# Mutations in a minibinder against a Mesorhizobium response regulator receiver domain

The target was a response regulator receiver domain-containing protein from Mesorhizobium.

Target sequence: MYSVVLADDHPLLLRGLQGVLKAAPDFNVLAATASGVQALSLISDLRPDLAVLDVSMPNVGGLAIQRTVLKERLPVKVIFLTASLTGRQIADAISMGVWGILLKEYATEVLLDCMRQVASGEKWLPPELVARATSAGPCP

Starting binder sequence: SDDDDDVNIDDYSEDDIRFVLSLYLRWLARARGGSRKRIRNFYNFFRPFLRLMRKNPDYFERLLREMQ

The predicted pose of the binder on its target:
């Protein structure tokens, strides 16, 4: 049983994510929030095994949360669930040690597989996203 | 007594509903020949949204027209 915090500024999408995880006996959602500020507080206080975070939340986004996780050496493994990322954003996420990157468009298909792999100690970094990060290196 | 009967259209912004509707339509376009696991996860994810659509048919008919 792995503990999970969910954060996404789309409340209806959050409800859908909770529906998927409710049917998965290996995960326990401790909290779900539409606020990046609250998500950071919950991660710090509850010390979940996993956090599934939207990157594009107002005020405090997923990248800022991951930066804090790294700086404060919090034990959480962070997975980004995002509508889109630029190659630079992917490169930044990888350099800050994010454990997984997943597009919202594919969430119902691969979210559980991604979470299980990350919980087992393996990163979920799709090769096509990694390729975008290396292709988008310093602009000429 | 279905817990998903508690979903209310007024609790969600139209932008949030449009975003999830767009995800739903993209999944429908890709769902042909999907595995039983993929289909089950699809329904677990979309169950509250499907309830909203069933409870609010005129609202969603309007949104679908606007998105075309």

All structures here were predicted, and every binding outcome was computed from their interfaces rather than measured.

## Contacts along the two binder helices

Trial 1 changed the starting design by R to I at position 26, F to Y at position 49 and L to F at position 52. Computed binding went down sharply. In the parent, binder R26 formed a salt bridge with target E105, which isoleucine cannot do, while binder L52 lay against target L12 and binder F49 grazed it. The variant could not be placed reliably, so lost charge pairing and crowding near target L12 both remained possible causes.

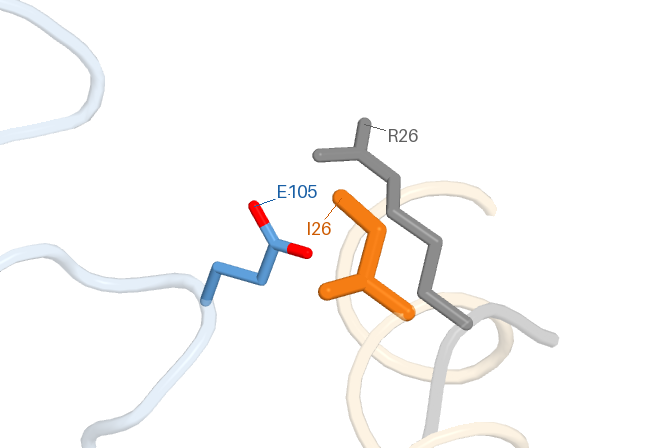
R to I at position 26 beside target E105, with the variant laid onto the parent's pose; in the close-ups, old side chains are gray, new ones orange and target residues blue. Dashes in these pictures mark polar contacts in a single prediction; the text counts only contacts that most of the models share.

Trial 2 combined D to E at position 4, K to V at position 37 and F to V at position 45, and was expected to be a much weaker binder. Binder F45, in helix 2, had covered target L13, G16, L17, V20 and T108. The smaller valine reached only target L17 and T108, probably leaving this largely nonpolar surface underfilled. Binder R30 also lost its salt bridge with target E105, and positions 4 and 37 made little or no contact.

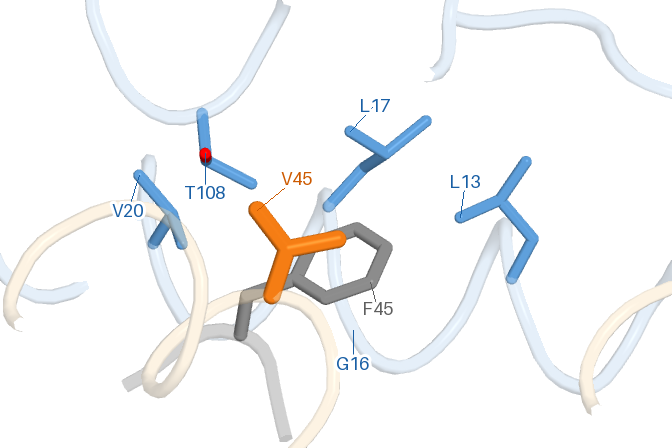
F to V at position 45, with target L13, G16, L17, V20 and T108.

Trial 3 introduced D to N at position 3, D to P at position 4, R to Y at position 38 and F to Y at position 45. By the model, it was far less likely to bind. The binder adopted a different pose, with its Y45 against target Q18, G19 and K22. Position 38 gave up a salt bridge with target E109 and met target A23 instead. A hydroxyl may have been hard to bury at the old site of binder F45, although the lost charge pair could also have contributed.

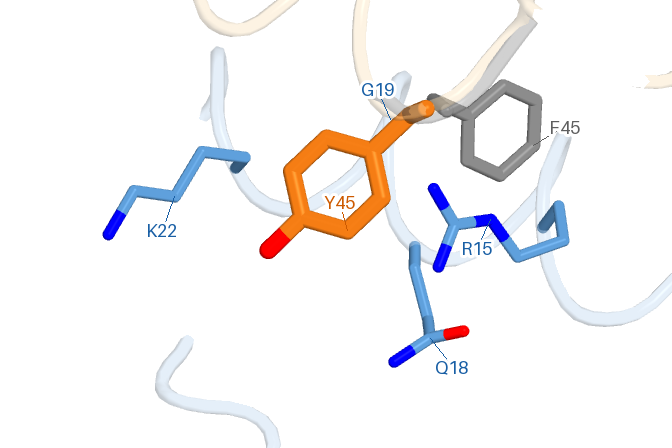
F to Y at position 45, with the old binder laid onto the new pose and target R15, Q18, G19 and K22 drawn.

In trial 4, I to E at position 17, F to L at position 45 and F to N at position 46 greatly reduced computed binding. No dependable pose emerged. In the parent, binder F46 rested on target T108 and binder I17 brushed target L12. Making both polar while removing the ring at position 45 may have weakened the interface, the binder's own core, or both.

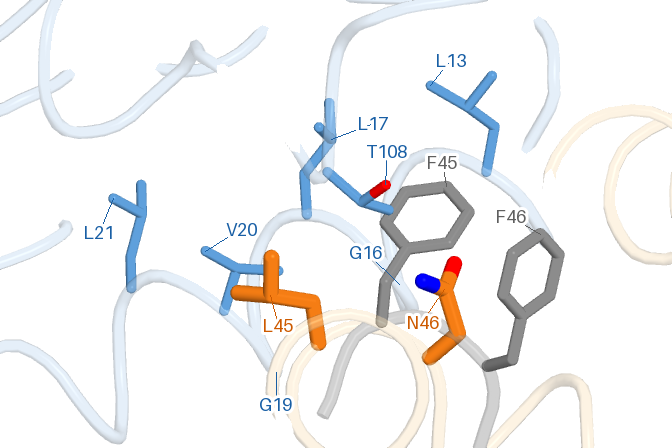
F to L at position 45 and F to N at position 46, laid onto the parent's pose, with target residues including L13, L17, V20 and T108.

Trial 5 tested L to M at position 23, N to V at position 41 and F to Q at position 49, giving a weaker expected binder. Position 23, in helix 1, shifted from target K104 and E105 to target L13 and K104. Binder V41 traded a hydrogen bond to the backbone of target T108 for packing against target V20 and T108. Binder Q49 remained marginal, and binder F19 lost touch with target L13. These mixed changes did not single out a cause.

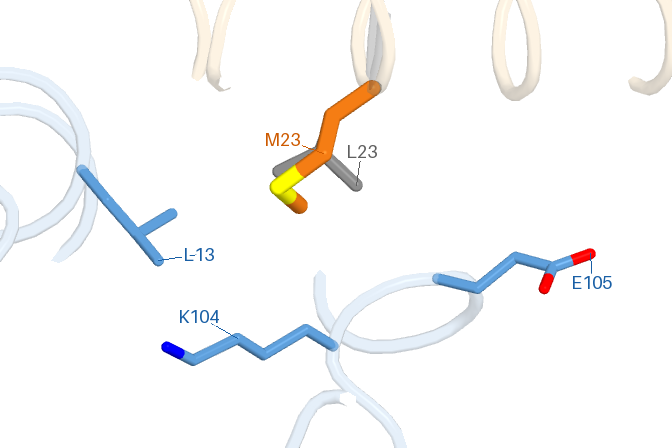
L to M at position 23, with target L13, K104 and E105.

## The binder's N-terminal loop and neighboring helix

Trial 6 made D to Y at position 3, F to L at position 19 and F to H at position 49. Computed binding fell steeply, and the model found no convincing placement. Binder F19 had packed against target H10, L13 and K104, whereas positions 3 and 49 had only fringe contacts. Their contributions could not be separated, and the starting design remained the parent.

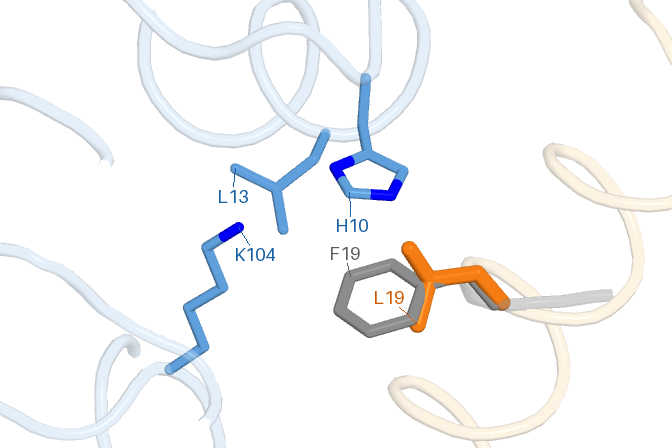
F to L at position 19, laid onto the parent's pose, with target H10, L13 and K104.

Trial 7 carried V to D at position 7, Y to F at position 12 and F to L at position 19. Computed binding was essentially unchanged. Binder D7 formed a salt bridge with target R15, while binder F12 lost the tyrosine's hydrogen bond to that residue. Binder L19 kept target H10 and L13 but no longer reached K104. Leucine could evidently be accommodated there, suggesting that it did not alone explain trial 6. The parent was retained.

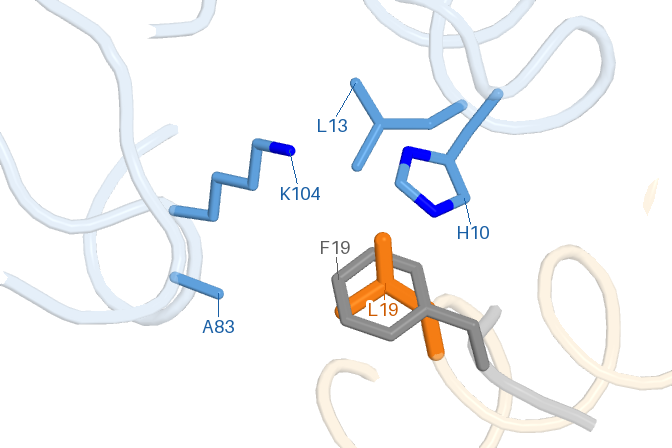
F to L at position 19, with target H10, L13, A83 and K104.

Trial 8 brought together Y to F at position 12, K to E at position 37 and R to Q at position 38, and was expected to be a stronger binder. Binder F12 packed against target P11, L12 and R15 without the old hydrogen bond. Binder K37 had made no lasting contact, but E37 formed a salt bridge with target R116, despite lying near the like-charged target D113. Binder Q38 replaced a salt bridge to target E109 with a hydrogen bond to its backbone. The new charge pair was a plausible contributor, though no mutation was tested alone. This variant became the parent.

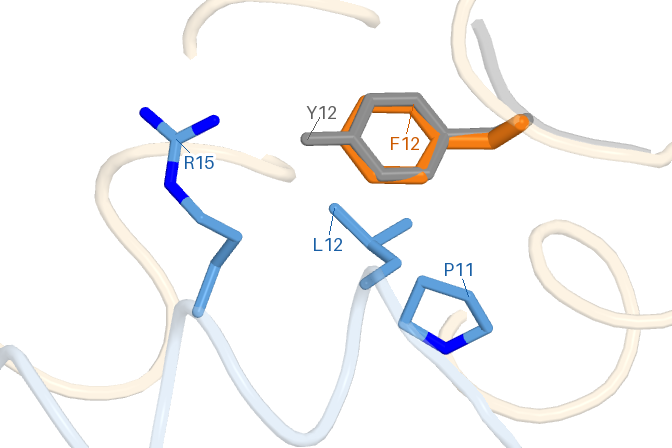
Y to F at position 12, with target P11, L12 and R15.

With F to Y at position 12, R to Y at position 30 and N to P at position 44, trial 9 was much less likely to bind, by the model. Binder R30 had formed salt bridges with target E105 and E109, hydrogen-bonded to the backbone of E105 and touched Y106; tyrosine merely packed on target E109. Binder Y12 regained its hydrogen bond to target R15, but the pairing of binder E37 with target R116 disappeared. Lost charge complementarity was one likely factor, and proline may also have distorted helix 2.

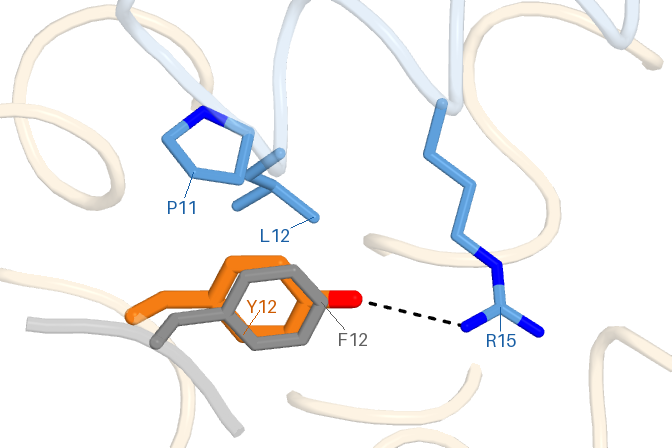
F to Y at position 12, with target P11, L12 and R15.

## The target's nonpolar face and its charged borders

Trial 10 comprised L to E at position 23, Q to Y at position 38 and F to Q at position 45. Computed binding dropped heavily, leaving no reliable pose to inspect. On the parent's geometry, glutamine would have put a polar amide against target L13, L17 and V20, and binder E23 would have approached the like-charged target E105. Tyrosine might also have disrupted the backbone hydrogen bond to target E109.

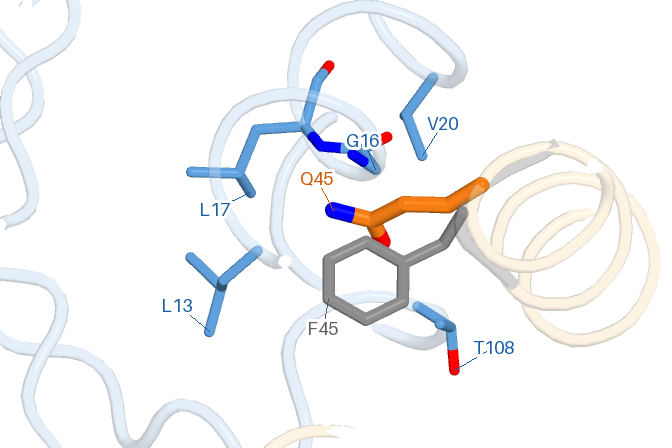
F to Q at position 45, laid onto the parent's pose, with target L13, G16, L17, V20 and T108.

In trial 11, W to A at position 27, N to V at position 41 and N to D at position 44 left computed binding about level. Alanine lost the hydrogen bond from binder W27 to target T108 and its packing on target E109. Binder V41 added target L112 to its contacts with target V20 and T108, and binder D44 stayed against target V20. Either the tryptophan contributed little or new packing offset its loss. These mutations were not carried forward.

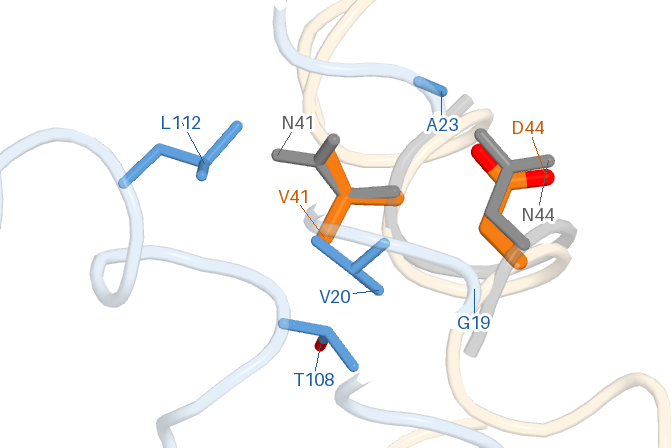
N to V at position 41 and N to D at position 44, with target G19, V20, A23, T108 and L112.

Trial 12 applied F to Q at position 12, R to Q at position 30 and E to H at position 37. The result was a far weaker expected binder whose position on the target was uncertain. The mutations removed the ring covering target P11 and L12, the positive charge facing target E105 and E109, and the negative charge facing target R116. Any of these losses could have mattered.

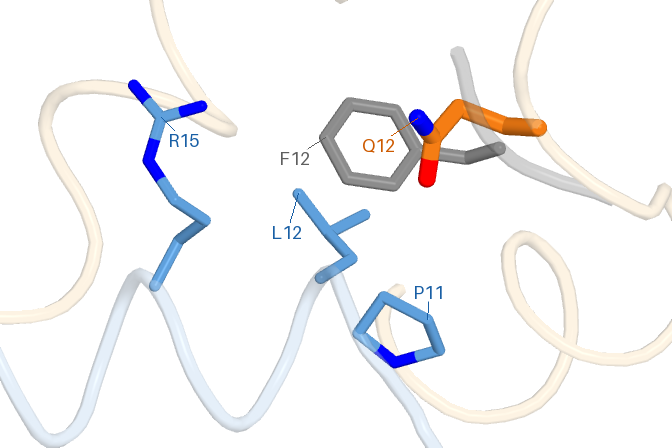
F to Q at position 12, laid onto the parent's pose, with target P11, L12 and R15.

Trial 13 made D to S at position 16, F to V at position 19, R to N at position 26 and N to S at position 44. Computed binding went down substantially. Binder F19 had reached target H10, L13, A83 and K104, but valine touched only H10. Binder S16 hydrogen-bonded to the backbone of target L12, and binder S44 still met target V20. Neither position 26 nor binder R30 retained a salt bridge with target E105, which may have compounded the thinner packing.

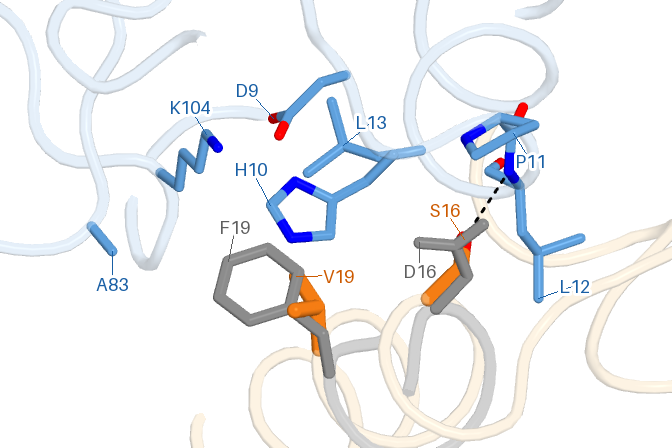
D to S at position 16 and F to V at position 19, with target residues including H10, P11, L12, L13, A83 and K104.

After L to E at position 23, W to R at position 27 and F to L at position 45, the model rated trial 14 far less likely to bind. Binder L45 met the same target residues as the phenylalanine, and binder R27 moved from target T108 and E109 to K104 and E105. However, binder E23 made no stable contact, and binder F19 lost target L13, A83 and K104. This suggested loosening along helix 1, although leucine might also have filled its site less fully.

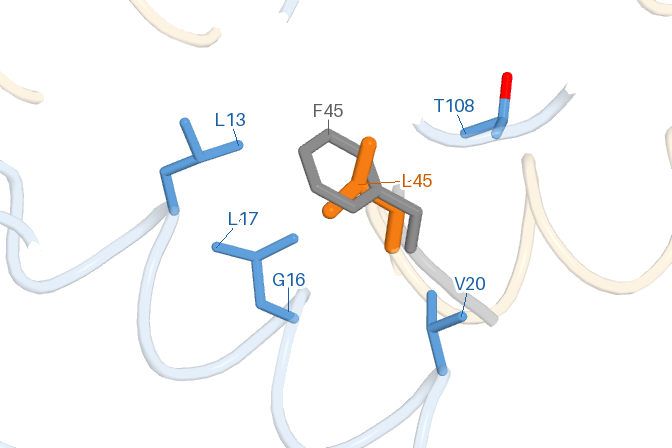
F to L at position 45, with target L13, G16, L17, V20 and T108.

Trial 15 combined N to E at position 8, F to L at position 19, N to T at position 41 and F to L at position 49. Computed binding went up. The mutated residues' contacts did not explain this: binder E8 stayed off the target, L19 touched only target H10, T41 kept target V20 and T108, and L49 just skimmed target L12. Elsewhere, binder D4 gained a salt bridge with target K22 and binder E37 packed on target L112, so the benefit may have been indirect. The variant became the parent.

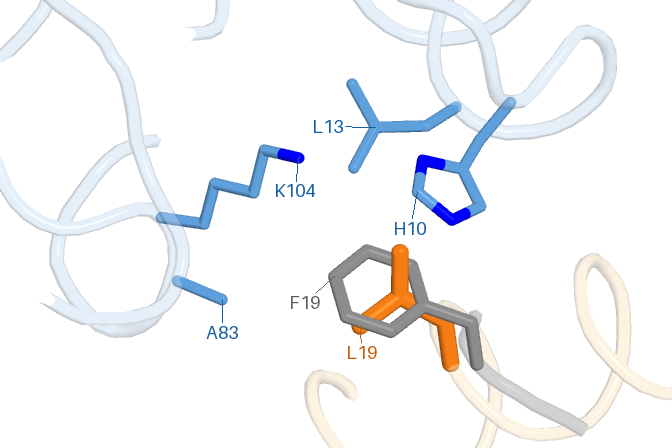
F to L at position 19, with target H10, L13, A83 and K104.

Trial 16 introduced F to Y at position 12, E to Q at position 37, F to H at position 42 and L to W at position 49, and was expected to be a much weaker binder. Binder Y12 kept target P11 and L12, binder H42 added a hydrogen bond to target T108, and binder W49 packed on target L12. Neutral Q37, however, lost the salt bridge with target R116. The salt bridge from binder D4 to target K22 also vanished, as did hydrogen bonds from binder W27 and Q38. The new contacts apparently did not compensate.

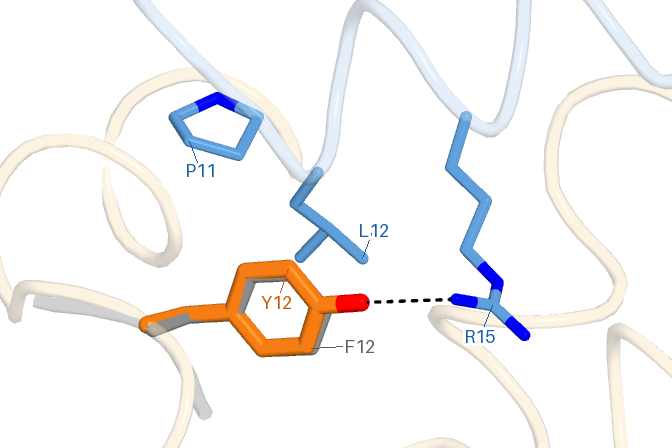
F to Y at position 12, with target P11, L12 and R15.

## The interface as a whole

The best design came from trial 15 and included the mutations of trial 8. It had a confidently predicted interface and was expected to be a stronger binder than the starting design.

Final binder sequence: SDDDDDVEIDDFSEDDIRLVLSLYLRWLARARGGSREQIRTFYNFFRPLLRLMRKNPDYFERLLREMQ

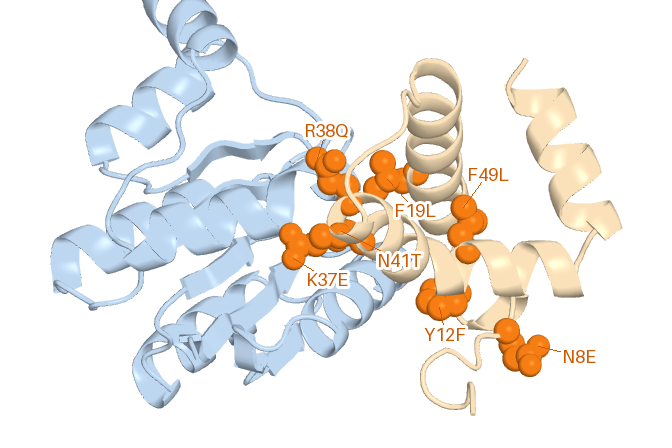
The final complex, with the target in pale blue, the binder in pale orange and side chains differing from the start as orange spheres.

Because mutations always came in groups, the preferences at single positions were inferences. The predictions favored a nonpolar center, with binder F45 over target L13, G16, L17, V20 and T108, and binder L23 against target K104 and E105. Every variant that altered either had lower computed binding. Binder F12, V20 and L52 covered the area around target L12, and binder F42 and F46 met target T108.

Around this center, the predictions favored matched charges: binder R26 and R30 facing target E105 and E109, and binder E37 facing target R116. Neutral Q38 served beside target E109. There was more latitude at positions 12 (F or Y), 19 (F or L), 27 (W or A), 41 (N, T or V) and 49 (F or L). The predictions argued against shrinking position 45 or making it polar, placing an acid at position 23, removing either arginine from the acidic patch, or neutralizing binder E37.